The starting design is an 86-residue helical minibinder that lies against its target, a putative sigma-54 modulation protein from Fibrobacterota, mainly along its own first helix.

Target sequence: MDVQISARHCTISDTLQDHLKEEVEALGKFYPNITSASIVLDRISDLSRHCEISLNVKGAVVVASADEENMGKAIDTALERAKVQLKKANEKQKAHQAEPVSNVTTPQ

Starting binder: DSDSDSDIEDQISLLIWILWRLVDRSPDFSKKEKKKIKKLAKELEKDGYDKKLLKEFVREVKKNTSPKTRKIIKKFAAEAMALMSQ

Folding the sequences together gives this model.
């Protein structure tokens, strides 16, 4: 799984970015259909941080985001939301039905 | 200045999140231990990364870890303490 991290209006060391990549790559052990991931970290204001996670899944793209008071929380919430979408997509594949949770493309 | 302090806070916040994720995916911690560590991480984020709380958090994360994981935790803990020192 290929992981890219972009930091906007903030500075995150290369070491920390590499470790964040490792944590995102750990998702691939539970969701082997993920081919790549894109993480955007953005400092919106002194009191707000934004994280957007885009996951390329075979046949679809899962996008989740969060705005929180600090960077760690923004990442945690965005990742949890992405996991919910991935879990529903996986259950839908088994059950061959179910509506999309968020921005997940409805399968045929 | 203000932007420099925000970068330090963001990096400490990310470090704490990474350490929590290492604990969360580790089979060496019980559910109760993981819950305690998660609560400490939330308190750190709420209380502005107090050094005393950070030391307690690191102590709990190091508990029951493998030698490899402990080495990684020590590296991150040293980095976090260095960022908080001024």
């Amino acid at each position: 799984m290929d992981v890219q991290i972009s930091a906007r209006h903030c500075t995150i060391s290369d070491t920390l970015q590499d470790h964040l990549k490792e944590e995102v790559e750990a998702l691939g052990k539970f969701y082997p259909n993920i081919t790549s991931a894109s993480i955007v970290l953005d400092r919106i204001s002194d009191l707000s941080r934004h994280c957007e996670i885009s996951l390329n899944v075979k046949g679809a793209v899962v996008v989740a985001s969060a705005d929180e008071e600090n960077m760690g929380k923004a990442i945690d919430t965005a990742l949890e939301r992405a996991k919910v979408q991935l879990k529903k997509a996986n259950e839908k594949q088994k059950a061959h039905q179910a509506e999309p949770v968020s921005n997940v493309t409805t399968p045929q | 200045d203000s932007d420099s302090d925000s970068d330090i806070e963001d990096q400490i916040s990310l470090l704490i999140w990474i350490l929590w994720r290492l604990v969360d995916r580790s089979p060496d911690f019980s559910k109760k231990e993981k819950k305690k560590i998660k609560k400490l991480a939330k308190e750190l984020e709420k209380d502005g990364y107090d050094k005393k709380l950070l030391k307690e958090f690191v102590r709990e994360v190091k508990k029951n870890t493998s030698p490899k994981t402990r080495k990684i935790i020590k590296k991150f803990a040293a980095e976090a303490m260095a960022l908080m020192s001024q």

The acidic beginning of that helix meets the target's Arg43 and Arg49, on strands, and the loop around target Thr11. Farther along, binder Leu14 and Trp17 settle among hydrophobic side chains such as Leu16 and Leu20 where two target helices meet. The binder's second and fourth helices add contacts at the edges. All structures and binding changes here come from computational assessment of predicted interfaces, not from measurement.

## Asp10 and Gln11

In the binder's first helix, Asp10 forms a salt bridge with target Arg49 and touches Met71, while Gln11 rests on target Ile12 and Leu16 and hydrogen-bonds to the Ser13 backbone. Say we change Asp10 to Glu and Gln11 to Ile: gain, loss or no real change?

A large predicted loss, so the starting design remains the running best. Glu10 keeps the salt bridge but leaves Met71, Ile11 touches only target Thr11, and the binder shifts. A longer acid or a lost backbone bond could be responsible.

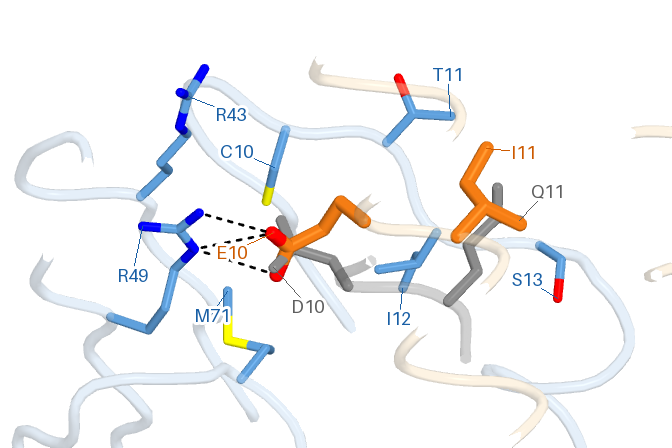
Asp10 to Glu and Gln11 to Ile near target Thr11, Ile12, Ser13, Arg49 and Met71, with old side chains gray, new ones orange and target residues blue. Throughout, dashed lines are the polar contacts of just the one model drawn; the text goes by what most predictions agree on, which may be fewer bonds.

## Asp7 and Glu45

Binder Asp7 hydrogen-bonds to the side chain and backbone of target Thr11, and Glu45, in the second helix, lies against target Asn70. What happens to affinity with Asp7 to Asn and Glu45 to Ala?

Predicted affinity holds steady, and neither substitution is kept. Asn7 retains the backbone bond and adds target Cys10, while Ala45 hardly reaches Asn70. Neither negative charge seems essential.

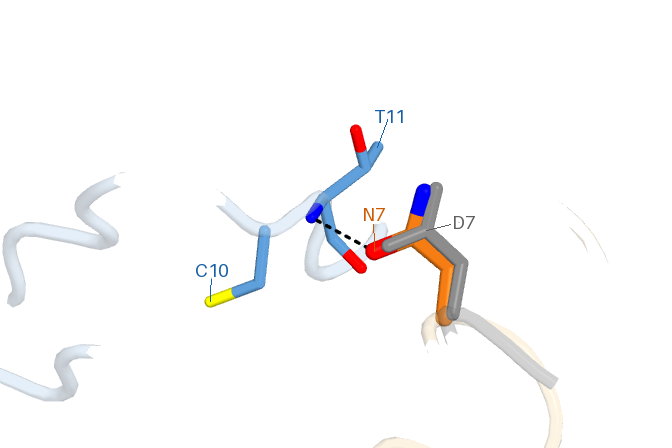
Asp7 to Asn beside target Cys10 and Thr11.

## Arg21

Binder Arg21, late in the first helix, leans on target Glu23 near the similarly charged Lys83. Is binding better after Arg21 to Lys?

Not better; it is predicted to be unchanged, so Arg21 stays. Lysine still touches Glu23 and forms a salt bridge with target Asp76, but exposed charge pairs often add little.

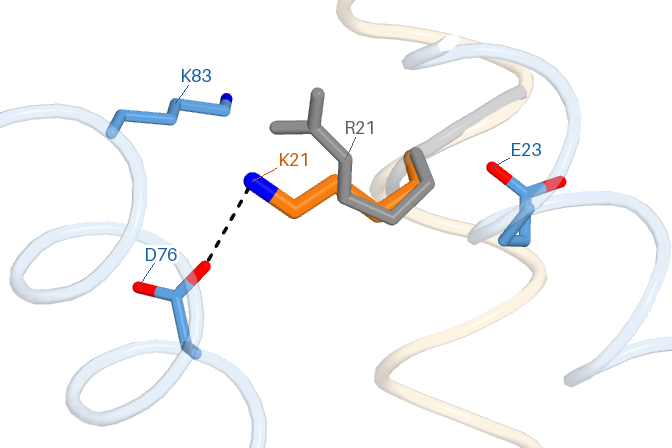
Arg21 to Lys among target Glu23, Asp76 and Lys83.

## Asp10

Binder Asp10 sits against target Arg49 and Met71. What happens to binding when the candidate carries Asp10 to Leu?

Modelled binding deteriorates, and the candidate is dropped. Leucine contacts target Cys10, Ile12 and Met71 but gives up Arg49. The hydrophobic contact apparently cannot repay the lost salt bridge.

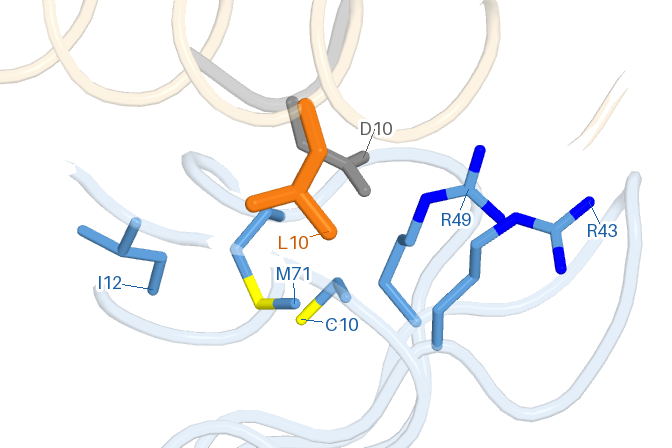
Asp10 to Leu near target Cys10, Ile12, Arg49 and Met71.

## Asp10 again

Does Asp10 to Tyr, putting a ring where the binder pairs with target Arg49, bring stronger predicted binding than the running best?

No, predicted binding weakens sharply, and Asp10 stays. The candidate cannot be placed reliably, so its contacts are unknown. Together, the glutamate, leucine and tyrosine candidates suggest a site suited to a short, negative side chain.

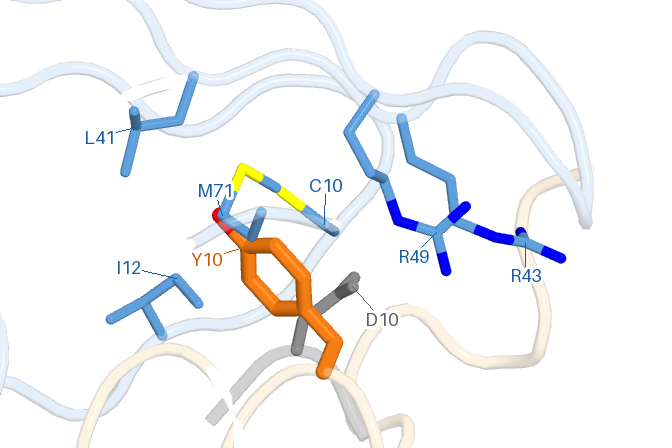
Asp10 to Tyr, laid onto the earlier pose, near target Ile12, Leu41, Arg43, Arg49 and Met71.

## Phe76

Binder Phe76, in the fourth helix, touches target His19. What is the impact of Phe76 to Gln?

Computed binding strength is unaffected, and the running best stands. Glutamine meets target Thr15 instead, suggesting that this edge does not need an aromatic ring.

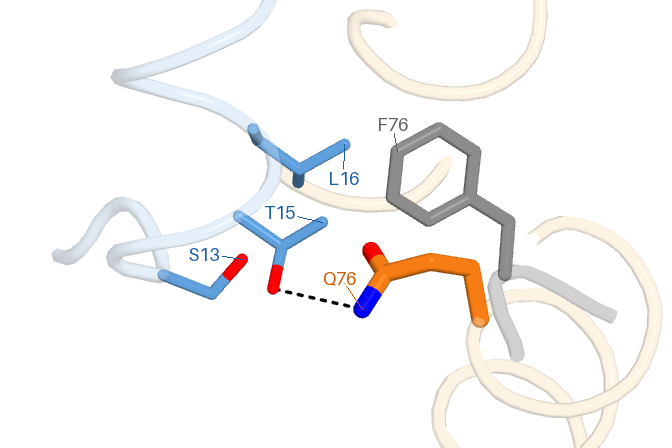
Phe76 to Gln, with the old binder laid onto the new pose, near target Ser13, Thr15 and Leu16.

## Ser6 and Ile18

In the binder's first helix, Ser6 touches target Arg43 and Ile18 rests on target His19. Say we introduce Ser6 to Asn and Ile18 to Glu: gain, loss or neither?

A large loss is predicted, and both are discarded. Asn6 only grazes Arg43 and target Asp46. Glu18 hydrogen-bonds to His19 but sits near the negative target Glu23. The binder shifts, and its Asp10 loses packing against target Arg49 and Met71. Charge repulsion is a plausible cause, though neither substitution is tested alone.

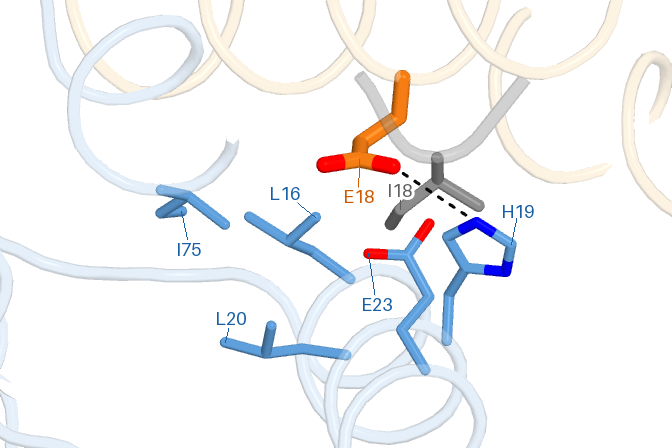
Ile18 to Glu near target Leu16, His19, Leu20 and Glu23.

## Arg25

Binder Arg25, at the far end of the first helix, forms a salt bridge with target Glu23 and touches Ala26. How does affinity respond to Arg25 to Asn?

It holds steady in the prediction, so Arg25 remains. Asparagine scarcely reaches Glu23, but binder Arg21 takes over the salt bridge, which may compensate.

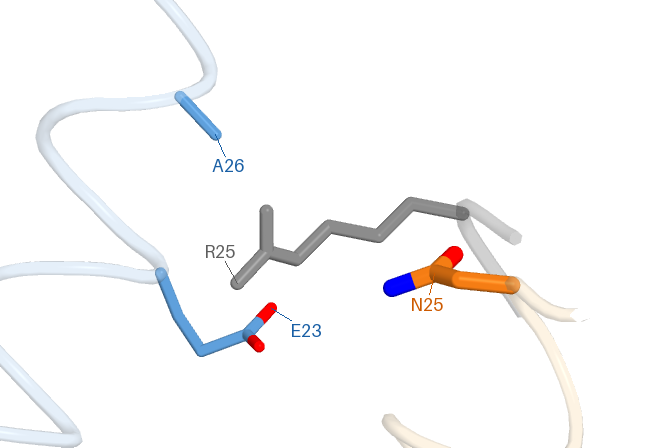
Arg25 to Asn beside target Glu23 and Ala26.

## Glu45

Binder Glu45 lies against target Asn70. Is binding better after the charge reversal Glu45 to Lys?

Not better; predicted binding is unchanged, and the candidate is set aside. Lysine touches Asn70 too. As with alanine earlier, charge here seems to matter little.

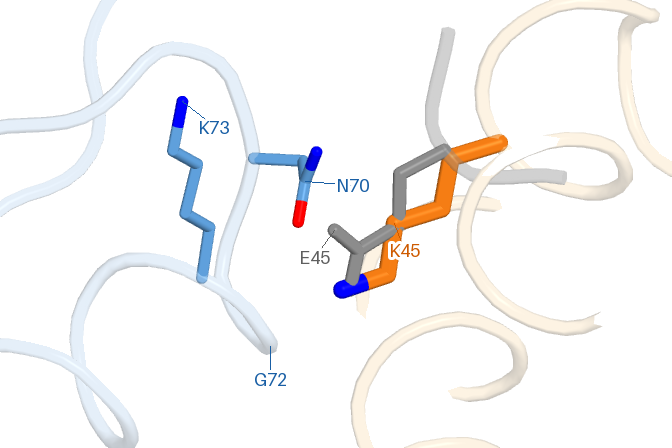
Glu45 to Lys near target Asn70, Gly72 and Lys73.

## Leu14 and Glu45

Binder Leu14 nestles against target Ile12, Leu16 and Leu20, while Glu45 touches only target Asn70. What happens to binding with Leu14 to Ile and Glu45 to Trp?

Predicted binding improves, making this candidate the running best. Ile14 trades Leu20 for target Met71 and Ile75. Trp45 spreads over target Asn70, Gly72 and Lys73, with a backbone hydrogen bond involving Asn70. A snugger core and a broader covered surface could each help, but their shares cannot be separated.

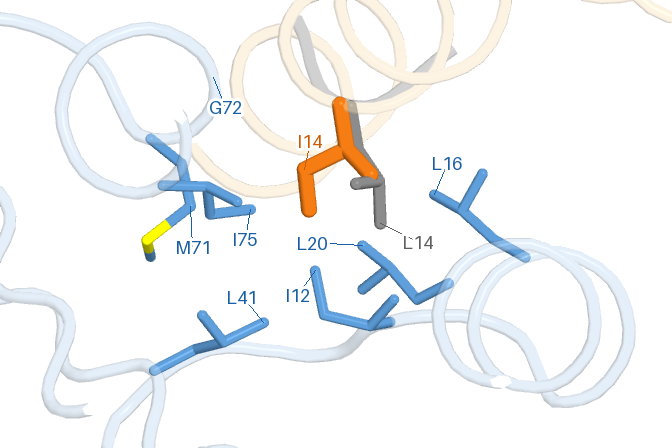
Leu14 to Ile among target Ile12, Leu16, Leu20, Met71 and Ile75.

## Tyr49

Binder Tyr49, in a loop, just brushes target Asn70. Does Tyr49 to Leu give stronger predicted binding than the running best?

No; modelled binding matches it, so Tyr49 stays. Leucine makes no lasting contact with the target, and there was probably little to lose.

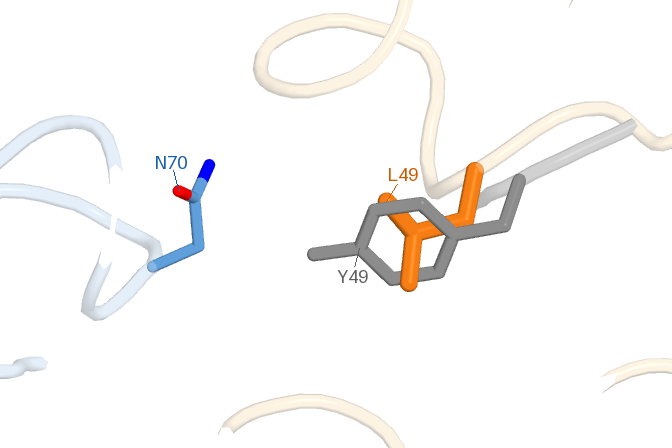
Tyr49 to Leu near target Asn70.

## Gln11 and Ile14

Binder Gln11 lies on target Ile12 and Leu16 and bonds to the Ser13 backbone, while Ile14 contacts target Ile12, Leu16, Met71 and Ile75. What is the impact of Gln11 to Asn with Ile14 to Ala?

Predicted binding strength decreases, and neither is kept. Asn11 bonds to the backbone of target Thr11 and Ser13 but loses its packing, and Ala14 reaches only Leu16. The shorter pair likely leaves the hydrophobic patch underfilled.

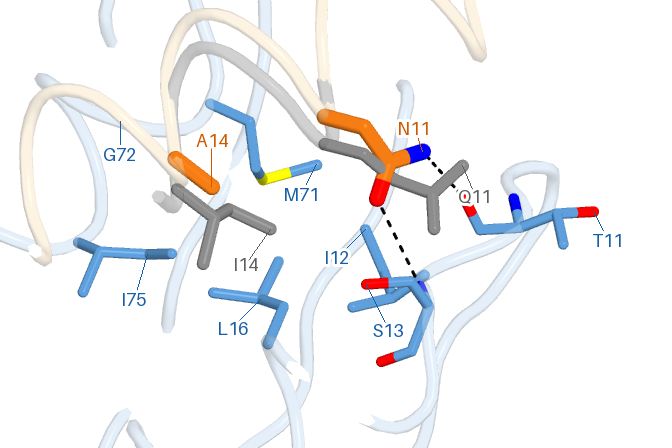
Ile14 to Ala and Gln11 to Asn near target Thr11, Ile12, Ser13, Leu16, Met71 and Ile75.

## Leu15

Binder Leu15, midway along the first helix, touches target Leu16. Say we engineer in Leu15 to Tyr: gain, loss or no real change?

A predicted gain, and this becomes the running best. Tyrosine keeps Leu16 and extends to target His19. The ring's wider coverage may be the reason, even as binder Asp3 loses its salt bridge to target Arg43 and binder Ser13 its hydrogen bond to target Asn70.

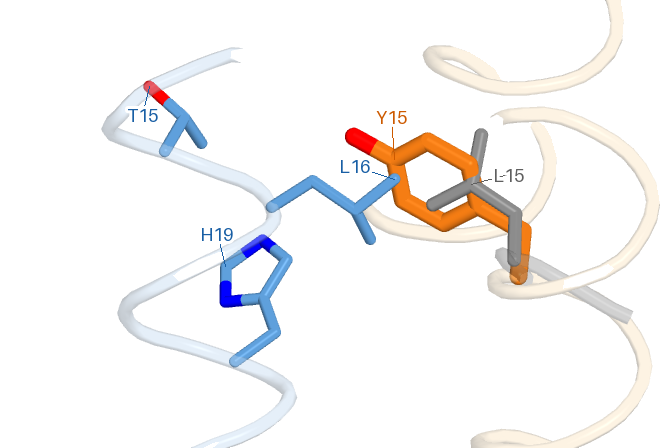
Leu15 to Tyr beside target Thr15, Leu16 and His19.

## Ser6 and Asp7

Binder Ser6 touches target Arg43, and Asp7 hydrogen-bonds to target Thr11. What happens to affinity with Ser6 to Arg and Asp7 to Tyr?

Computed affinity holds steady, and the running best is retained. Arg6 finds no stable partner, and Tyr7 lies on target Cys10 and Thr11 without the hydrogen bonds. Binder Tyr15 slips off target His19, but new contacts, including binder Lys68 with target Glu22, may offset these losses.

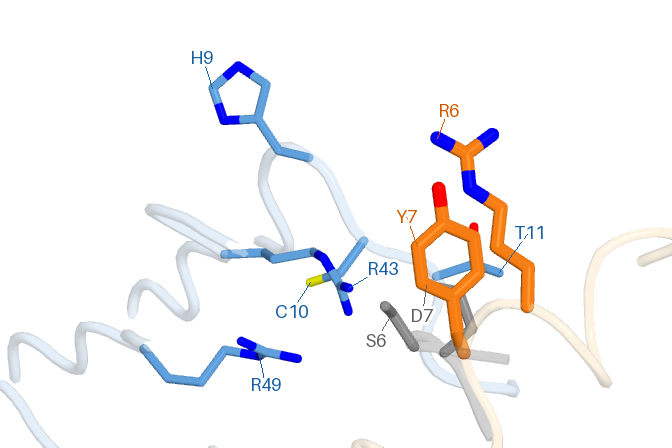
Asp7 to Tyr and Ser6 to Arg near target Cys10, Thr11, Arg43 and Arg49.

## Gly48

Binder Gly48 sits in a loop and makes no consistent contact with the target. Is binding better after Gly48 to Leu?

Better, yes, and by a large predicted margin, giving a new running best. Leucine has no consistent target contact either, though binder Ser13 gains a hydrogen bond to the backbone of target Met71. The contacts do not explain so large a change; an effect on the binder's own shape is one possibility.

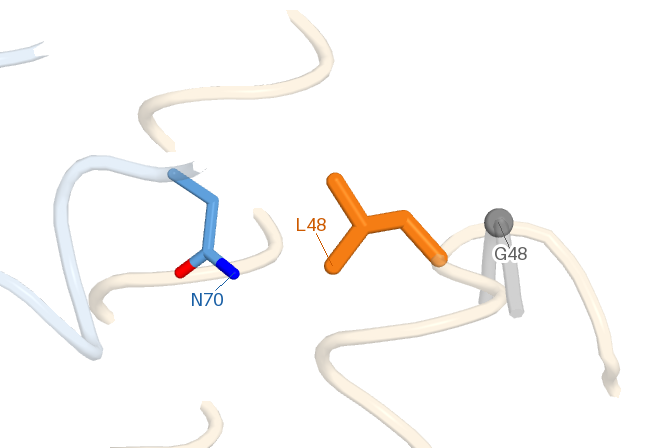
Gly48 to Leu near target Asn70.

## Trp17 and Asp50

Binder Trp17 lies among target Leu20, Glu23, Gly72, Ile75 and Asp76, hydrogen-bonding to the last, while the binder's loop residue Asp50 has no regular partner on the target. What happens to binding with Trp17 to Phe and Asp50 to Ser?

It is expected to stay level, so neither is carried forward. Phe17 loses Glu23 and the hydrogen bond but gains target Leu79, and Ser50 stays clear. Aromatic bulk seems to matter more here than that bond.

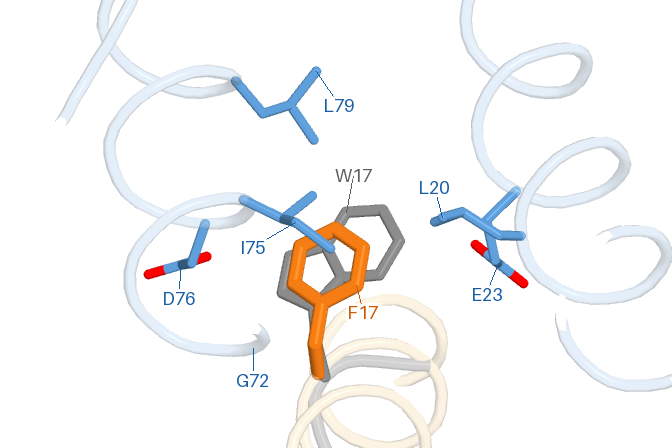
Trp17 to Phe among target Leu20, Glu23, Gly72, Ile75, Asp76 and Leu79.

## Gln11 and Arg21

Binder Gln11 hydrogen-bonds to target Ser13 and rests on Ile12 and Leu16, while Arg21 touches target Glu23 and Leu79 near Lys83. Do Gln11 to Leu and Arg21 to Ile bring stronger predicted binding than the running best?

No, modelled binding weakens, and both are dropped. Leu11 only skims Leu16, Ile21 keeps just Glu23, and binder Asp7 loses hold of target Cys10 and Thr11. Losing the glutamine may loosen the binder from this target loop, although Ile21 could share the cost.

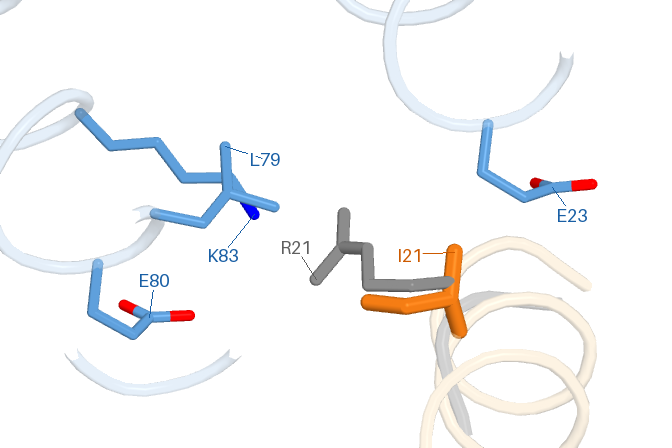
Arg21 to Ile near target Glu23, Leu79, Glu80 and Lys83.

## Ser13

Binder Ser13, in the first helix, touches target Asn70 and hydrogen-bonds to the backbone of Met71 and Gly72. What is the impact of Ser13 to Asn?

Predicted binding strength decreases greatly, and Ser13 stays. Asparagine still touches Asn70 but loses both bonds. A small hydroxyl probably fits the start of this target helix in a way the larger amide cannot.

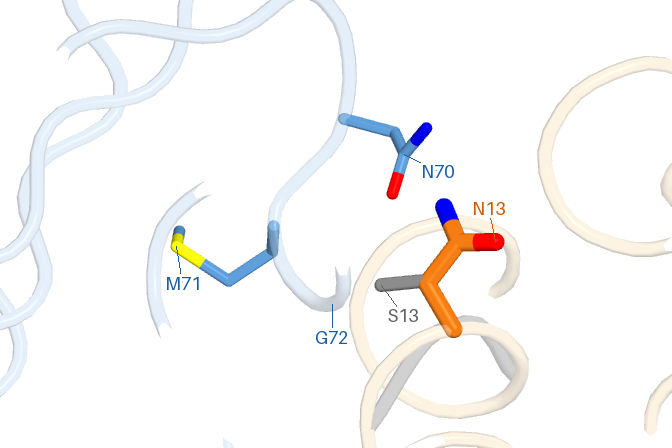
Ser13 to Asn beside target Asn70, Met71 and Gly72.

## What the predictions favor

The best design overall carries Leu14 to Ile, Leu15 to Tyr, Glu45 to Trp and Gly48 to Leu. It has a confidently modelled interface and is predicted to bind far better than the starting design.

Final binder: DSDSDSDIEDQISIYIWILWRLVDRSPDFSKKEKKKIKKLAKELWKDLYDKKLLKEFVREVKKNTSPKTRKIIKKFAAEAMALMSQ

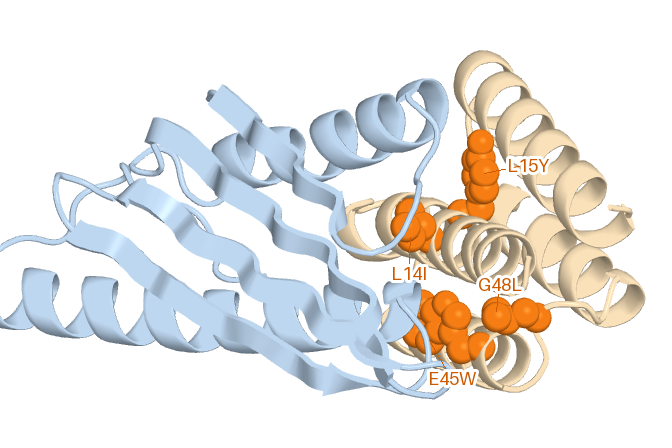
The whole final complex, with the target pale blue, the binder pale orange and side chains that differ from the start as orange spheres.

The predictions favor a first helix with a hydrophobic center held by well-fitted polar side chains. Binder Asp10 supplies a short acid for target Arg49, and binder Ser13 a small hydroxyl for the backbone of target Met71 and Gly72. Binder Gln11 reaches the target loop; every candidate replacing it fares worse, though always with a second substitution.

The target's hydrophobic patch suits isoleucine at binder position 14 and an aromatic ring at 17, with tyrosine at 15 beside target Leu16 and His19. Tryptophan at 45, favored together with Ile14, covers the surface around target Asn70. Leucine at 48 is strongly favored for unclear reasons. Binder positions 7, 25, 49 and 76 appear more forgiving.

The models argue against added bulk or lost charge at binder position 10 and a larger side chain at 13. On the less certain evidence of paired substitutions, they also disfavor hydrophobic replacements at 11, shrinking 14, and placing an acid at 18 near target Glu23.